An arginine on a loop of the target, a DUF910 domain-containing protein from Bacillales, lay among acidic and aromatic side chains of the starting binder, an antibody Fv. All structures and binding outcomes described here were computed, and none was measured.

The target sequence was: MKTLFEVKQLLKQYGAFIYTRDLDADMQLMQMEMEELHRLGLIERGEFQQAMLVLKREQRAAKMGERAND

The starting Fv was: VH: QVQLKQSGAELMKPGASVKISCKATGYTFYDKYIEWVKQRPGHGLEWIGEIDTGKGDTNYNEKFKGKATLTADTSSNTAYMQLSSLTSEDSAVYYCARGGIIVSILLGIYETGFWGQGTSVTVSS VL: DIQLTQSPASLSASVGETVTITCRASGNIEDDLAWYQQKQGKSPQLLVYNADFLADGVPSRFSGSGSGTQYSLKINSLQPEDFGNYYCQHLYTLPYTFGGGTKLELK

Backbone model:
Amino acid sequence: MKTLFEVKQLLKQYGAFIYTRDLDADMQLMQMEMEELHRLGLIERGEFQQAMLVLKREQRAAKMGERAND
Amino acid sequence: QVQLKQSGAELMKPGASVKISCKATGYTFYDKYIEWVKQRPGHGLEWIGEIDTGKGDTNYNEKFKGKATLTADTSSNTAYMQLSSLTSEDSAVYYCARGGIIVSILLGIYETGFWGQGTSVTVSS
Amino acid sequence: DIQLTQSPASLSASVGETVTITCRASGNIEDDLAWYQQKQGKSPQLLVYNADFLADGVPSRFSGSGSGTQYSLKINSLQPEDFGNYYCQHLYTLPYTFGGGTKLELK
Repeated sequence: MKTLFEVKQLLKQYGAFIYTRDLDADMQLMQMEMEELHRLGLIERGEFQQAMLVLKREQRAAKMGERAND
Repeated sequence: QVQLKQSGAELMKPGASVKISCKATGYTFYDKYIEWVKQRPGHGLEWIGEIDTGKGDTNYNEKFKGKATLTADTSSNTAYMQLSSLTSEDSAVYYCARGGIIVSILLGIYETGFWGQGTSVTVSS
Repeated sequence: DIQLTQSPASLSASVGETVTITCRASGNIEDDLAWYQQKQGKSPQLLVYNADFLADGVPSRFSGSGSGTQYSLKINSLQPEDFGNYYCQHLYTLPYTFGGGTKLELK
């Protein structure tokens, strides 16, 4: 699992779709969803860790872009 | 429950300007952008642009740059669209909308976007 | 800009028929496609989001499908209330353009 699209496809399998066009907020909400899926044992630790790395990377990029524009 | 209430119909003369309002009420998890859409009779839907109601940042469809100007007043939760130099081509129904979607069965969240009721602008010939 | 080509532009059908409307994108939109129904004199109403998620309250006779650049809306067993206009919209990159629309009329 390497891309945001793949993370979104995993979330879709569990009935989640998040699109607010606030990229930082979207990444936070997706992380919350992933954490709950892992807590409930619906996804394995390896898949959870890979998805969280993708989401945190995308969130960092969004915050850096936001700070650069301020 | 979010609602978008638009200002009433406008009958305008060519060359004039008009300003349409869109007031948001109610609670929503998503509140960043208000979008604007044009619909002429016999023509489909055209996306005009969007405004971040908190920061005032805008994104326009290039087709509408110079025609439409988007502003917002965060204290009243109201977005505005001004159309300048009106012609008969500007006669249309104009919608504001919130297009954000947050669905999580697991967390029990279901928010899909809302559309205003539309504002008819008629430019007399 | 990504263009959406919606087909057909108009369609006549009878109650009880099954119809399919298509939406082709000029580039990959990664399932970021919505379908709307608009009845005369009303605001558009969301039917489908993310290509195949049915919006709450939409009858199960509606279904979305597709991926990449090709997407479809299928309406099984048409009902009288299904006649009207249908639009696709992509939500992938600015500007968030609409397809040209499909007018669905009673035959």

Residues were numbered sequentially along each chain, without an antibody numbering scheme. The arginine, target R21, formed salt bridges with heavy-chain E35 and E50. Nearby, CDR-H3 paired with the target strand running from F17 to Y19, while the light chain met F17, Y19 and the helical residues F5 and K12. Each candidate was made from the running best, initially the starting Fv, and compared with it.

With heavy-chain V103D in place, the target was predicted to be engaged far worse than by the running best. The valine, in CDR-H3, had shared a backbone hydrogen bond with target F17, whereas the aspartate variant could not be placed reliably on the target. Valine favors an extended strand, and a charged residue less suited to that shape may have disrupted the pairing.

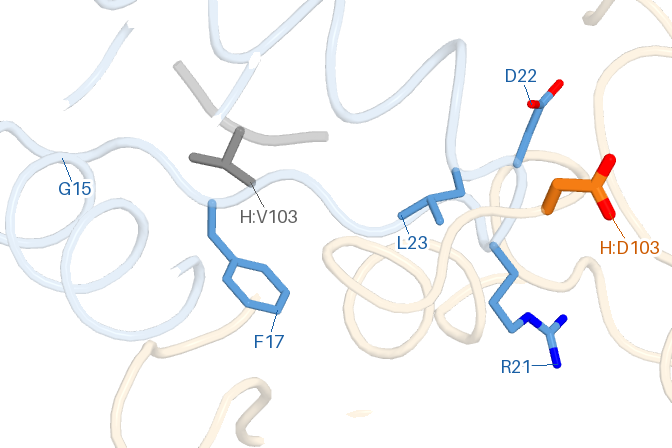
Heavy-chain V103D is overlaid on the earlier pose near target G15, F17 and R21, with the old side chain gray, the new one orange and target residues blue. These views use one predicted model apiece and draw its polar contacts as dashes; a bond that most other predictions lack is treated as absent in the text.

After heavy-chain Y30M, the modelled interaction was essentially undisturbed. This CDR-H1 tyrosine had rested against target T20 and hydrogen-bonded to its backbone. Methionine kept only the packing, which suggested that the hydrogen bond contributed little. The mutation was not carried forward.

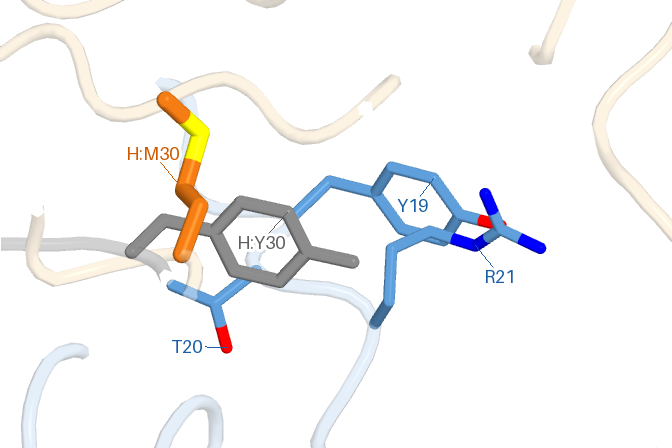
Heavy-chain Y30M is shown beside target Y19, T20 and R21.

Next to the running best, the light-chain D52S candidate was predicted to bind worse. The CDR-L2 aspartate had formed a salt bridge with target K12, and the neutral serine found no lasting contact. The backbone hydrogen bond from light-chain N50 to K12 also disappeared, as did some packing on target F5 and F17. New heavy-chain contacts with target R67 and L29 apparently did not compensate.

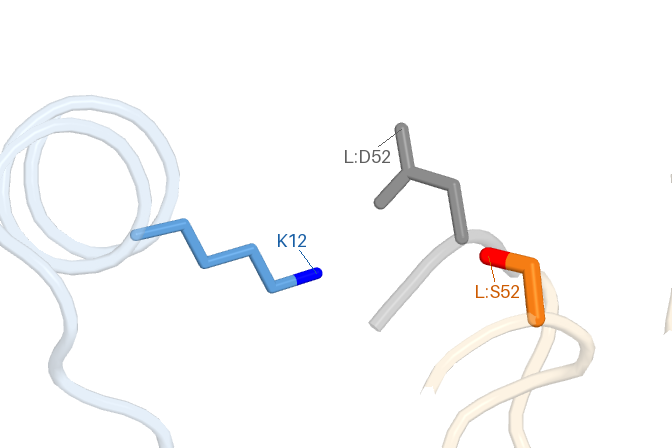
Light-chain D52S is shown with target K12.

Modelled in complex with the target, the light-chain D52E candidate appeared to be a weaker binder. Glutamate preserved the charge but did not hold target K12, and the same neighboring light-chain contacts were lost as with serine. The salt bridge therefore seemed to need the shorter reach of aspartate as well as its charge, and D52 stayed.

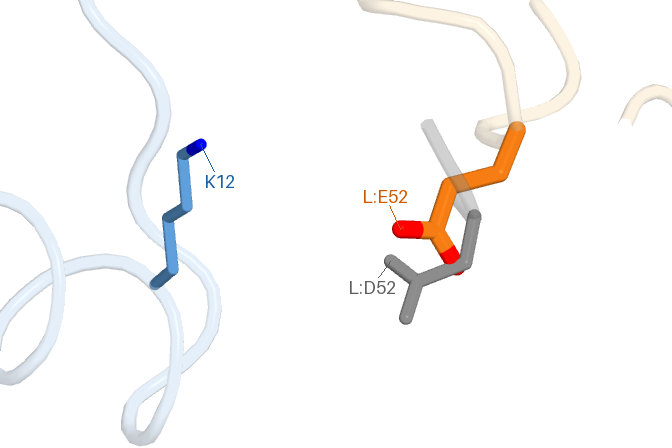
Light-chain D52E is shown with target K12.

For light-chain E30I, computed affinity was lower than that of the running best. Both side chains lay against target F5 from CDR-L1, so a more hydrophobic partner for that ring brought no evident benefit. Elsewhere, heavy-chain I102 reached target L29 and light-chain N50 lost its backbone hydrogen bond to target K12. That loss may have mattered, but the local contact did not explain the result.

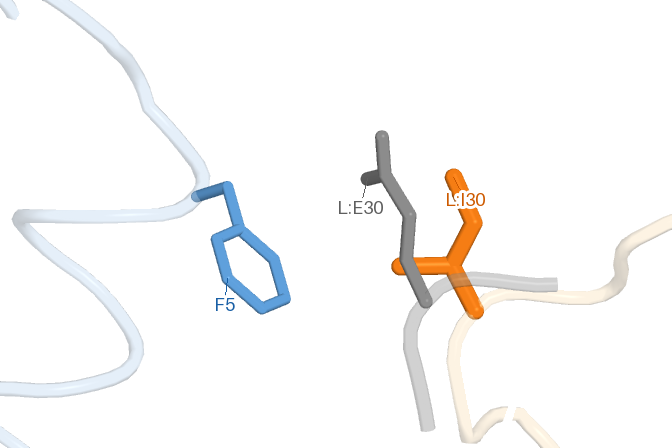
Light-chain E30I is shown next to target F5.

When heavy-chain G100R was present, the binder's hold on the target was expected to stay about the same. Glycine at this CDR-H3 position only grazed target Y19 and T20, and the much larger arginine did no more. Added contacts from heavy-chain L107 to target E36 and from light-chain N50 to target K12 made no clear difference, and the starting Fv remained the running best.

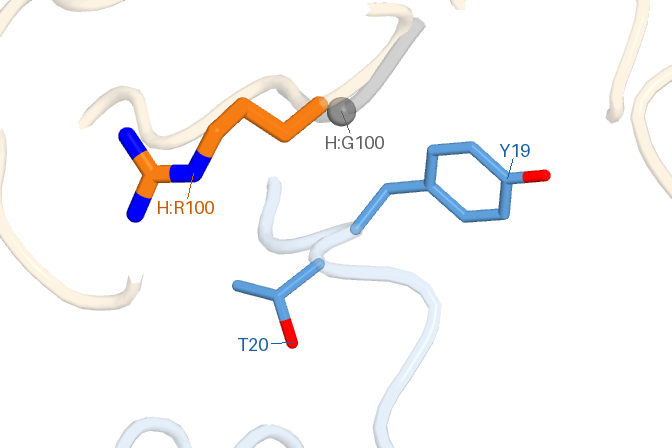
Heavy-chain G100R is shown near target Y19 and T20.

With heavy-chain E35D in place, predicted engagement of the target improved. The shorter acid in CDR-H1 kept the salt bridge to target R21, and light-chain D31 gained one to target K12. Aspartate may have accommodated the arginine at a spacing that let the Fv settle more favorably across the site. This candidate became the running best.

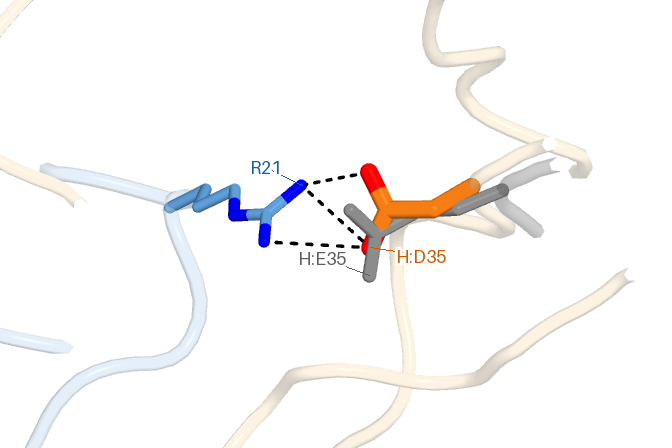
Heavy-chain E35D is shown with target R21.

Light-chain N50Y reinforced the modelled interaction. The CDR-L2 asparagine had contacted target F17 and made a backbone hydrogen bond to target K12. Tyrosine retained both, leaned against K12 and added a hydrogen bond to target Q9. Its ring plausibly filled space between the helix and the strand while its hydroxyl reached a polar partner. The mutation was carried forward alongside heavy-chain E35D.

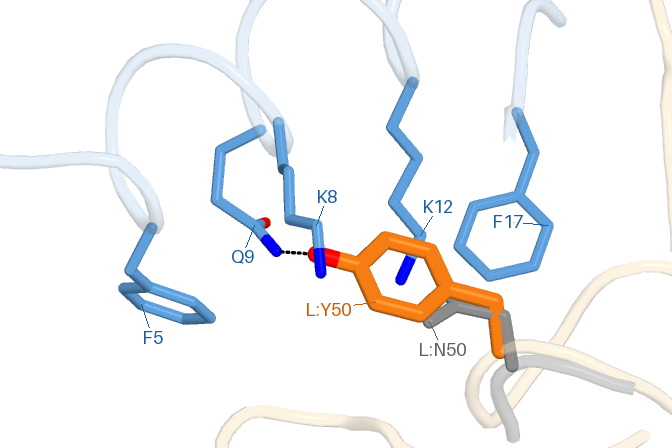
Light-chain N50Y is shown among target F5, K8, Q9, K12 and F17.

Compared with this running best, the light-chain L91K candidate bound worse in the prediction. Leucine in CDR-L3 had packed against target Y19, and lysine did so too. Since the contacts were unchanged, the cost could only be inferred: a charged group probably suited this aromatic surface less well than a compact hydrophobic one.

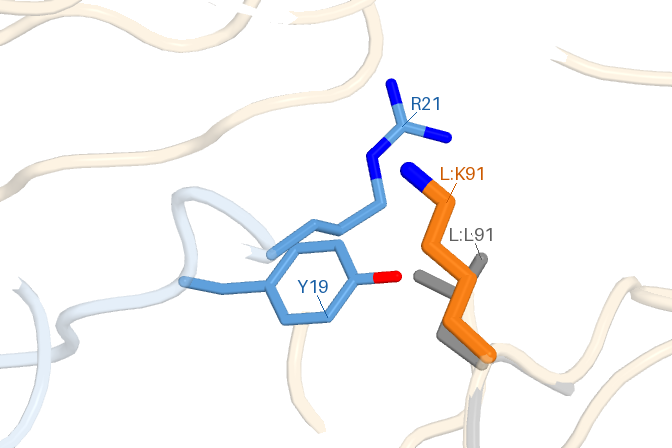
Light-chain L91K is shown beside target Y19 and R21.

The heavy-chain I101L candidate emerged from modelling as a weaker binder. Leucine reproduced both interactions of the CDR-H3 isoleucine, the packing against target F17 and the backbone hydrogen bond with target Y19, so the contacts offered no explanation. One possibility was that the β-branched isoleucine better supported the extended backbone needed for strand pairing.

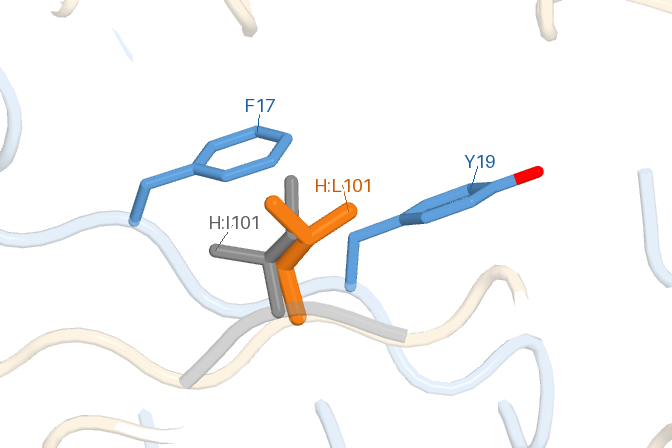
Heavy-chain I101L is shown with target F17 and Y19.

For light-chain Y96S, predicted affinity fell below that of the running best. The CDR-L3 tyrosine had lain against target R21, whereas serine made no persistent contact with the target. An aromatic ring offers arginine a broad surface, and its removal apparently outweighed a new salt bridge between light-chain D32 and target K8.

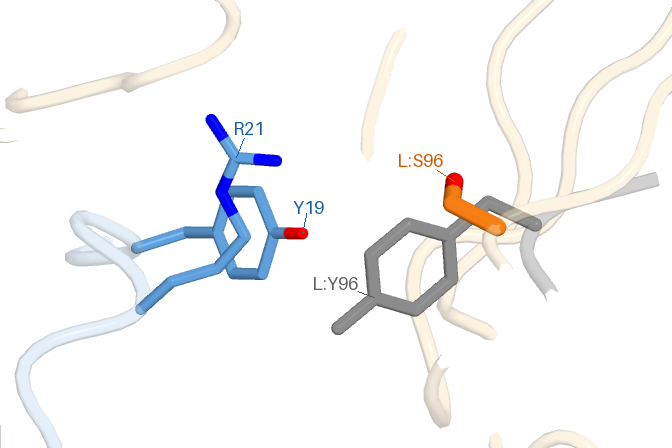
Light-chain Y96S is shown near target Y19 and R21.

With heavy-chain Y30L + light-chain Y50W present, the binder was expected to hold the target about as firmly as before. Leucine maintained the contact with target T20. Tryptophan spread over target F5, K8, Q9, K12 and F17 but gave up the hydrogen bonds to Q9 and K12. Among other shifts, salt bridges to target D22 and K12 were lost. Broader packing may have offset the missing polar contacts, although the two effects could not be separated. Neither mutation was kept.

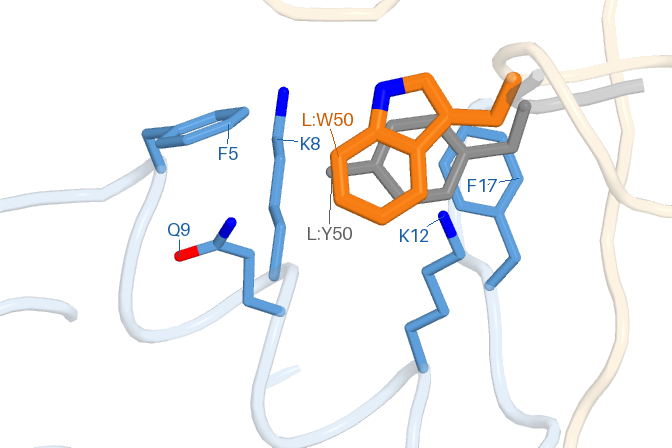
Light-chain Y50W is shown among target F5, K8, Q9, K12 and F17.

With heavy-chain I105P + light-chain Y96W in place, the target was predicted to be engaged better than by the running best. The CDR-H3 isoleucine had touched target Y14 and made a backbone hydrogen bond to target E33, whereas proline sat against target G15. Tryptophan kept the contact with target R21 and extended to Y19.

Target R21 also gained a salt bridge from heavy-chain D31 and a backbone hydrogen bond from heavy-chain Y33, and heavy-chain L107 met target E36, while CDR-H1 contacts with target T20 and D22 were lost. Proline may have stiffened its loop, and the larger ring may have enclosed the arginine more fully, but neither was tested alone. Both entered the running best.

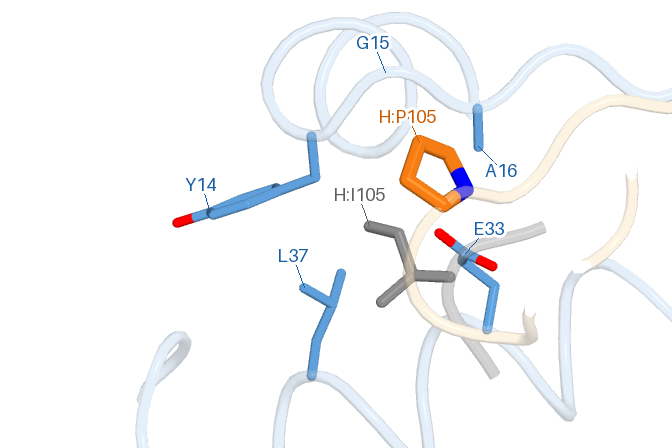
Heavy-chain I105P is shown with target Y14, G15, A16, E33 and L37.

Light-chain L91Y undermined the computed interaction. Leucine by now contacted both target F17 and Y19, as did the tyrosine. However, heavy-chain D31 and Y33 lost their polar bonds to target R21, heavy-chain L107 left target E36, and CDR-H1 regained contacts with target T20 and D22. The bulkier ring may have displaced the Fv, and leucine was retained.

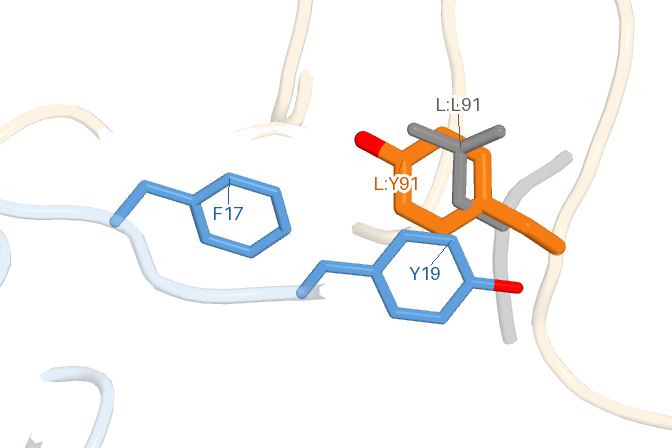
Light-chain L91Y is shown beside target F17 and Y19.

Next to the running best, the light-chain E30M + Y49V candidate was predicted to bind far worse. Methionine still lay against target F5, and valine, replacing a framework tyrosine, kept the contact with target F17 and added Y19. Heavy-chain Y30 moved from target L29 to T20, D22 and A25, and the bonds from heavy-chain D31 and Y33 to target R21 were lost. Removing a ring beside F17 may have been costly, but replacing light-chain E30 had been unfavorable earlier, so neither mutation could be singled out.

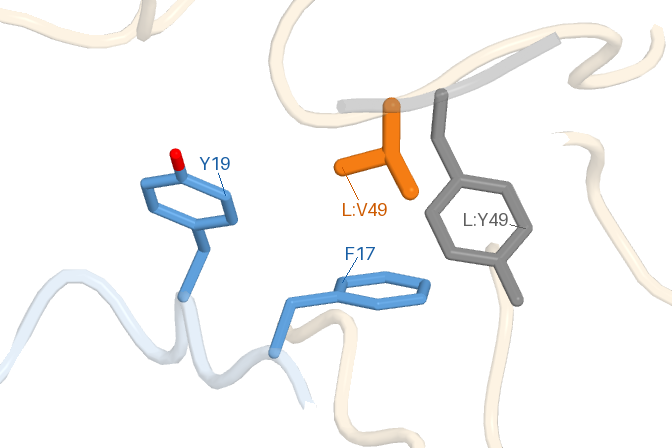
Light-chain Y49V is shown with target F17 and Y19.

The light-chain Y50N candidate, which restored the starting asparagine, appeared weaker when modelled with the target. Asparagine kept the contacts with target K12 and F17 but lacked the hydrogen bond that tyrosine now made to the backbone of target K8. Heavy-chain D31 and Y33 again lost their bonds to target R21. This reversal supported the value of the tyrosine in a second background, and it was kept.

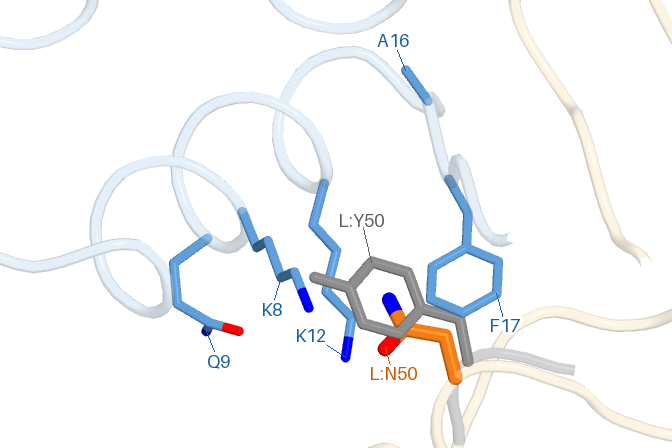
Light-chain Y50N is shown among target K8, Q9, K12, A16 and F17.

The best design overall carried heavy-chain E35D + I105P and light-chain N50Y + Y96W. It was predicted to bind far better than the starting Fv, and its interface was modelled with confidence.

Its sequence was: VH: QVQLKQSGAELMKPGASVKISCKATGYTFYDKYIDWVKQRPGHGLEWIGEIDTGKGDTNYNEKFKGKATLTADTSSNTAYMQLSSLTSEDSAVYYCARGGIIVSPLLGIYETGFWGQGTSVTVSS VL: DIQLTQSPASLSASVGETVTITCRASGNIEDDLAWYQQKQGKSPQLLVYYADFLADGVPSRFSGSGSGTQYSLKINSLQPEDFGNYYCQHLYTLPWTFGGGTKLELK

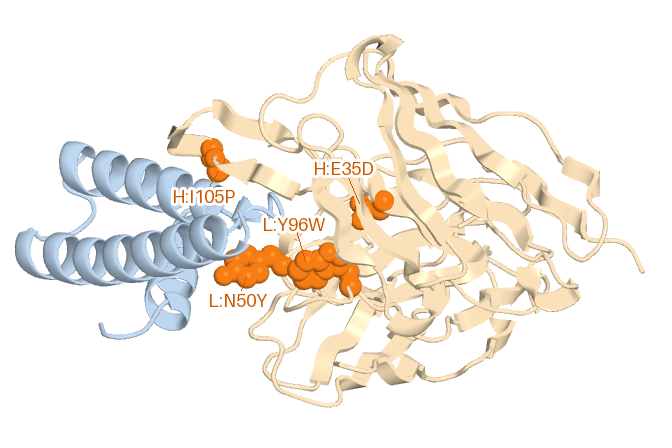
The whole final complex is shown with the target pale blue, the binder pale orange and the side chains that differ from the start as orange spheres.

Taken together, the predictions favored a binder that surrounded target R21 with acids and aromatic rings. Heavy-chain D31, D35 and E50 supplied the charge, with aspartate preferred to glutamate at position 35, while heavy-chain Y33 and light-chain W96 supplied the rings. Along target F17 to Y19, they favored backbone pairing by the β-branched heavy-chain I101 and V103, flanked by light-chain L91 and Y49. Heavy-chain P105 was favored jointly with light-chain W96, and the adjoining heavy-chain S104, L106 and L107 met the target helix spanning M32 to L37. Facing target K8 and K12, the preferred surface combined light-chain aspartates at 31, 32 and 52 with a tyrosine at 50 that could both pack and hydrogen-bond.

The predictions disfavored aspartate at heavy-chain 103, lysine or tyrosine at light-chain 91, serine at light-chain 52 or 96, isoleucine at light-chain 30, and the light-chain E30M + Y49V pair. Even the conservative heavy-chain I101L and light-chain D52E lowered predicted binding, which suggested that shape and reach mattered as well as chemical class. Heavy-chain positions 30 and 100 tolerated the replacements tried but offered no predicted gain.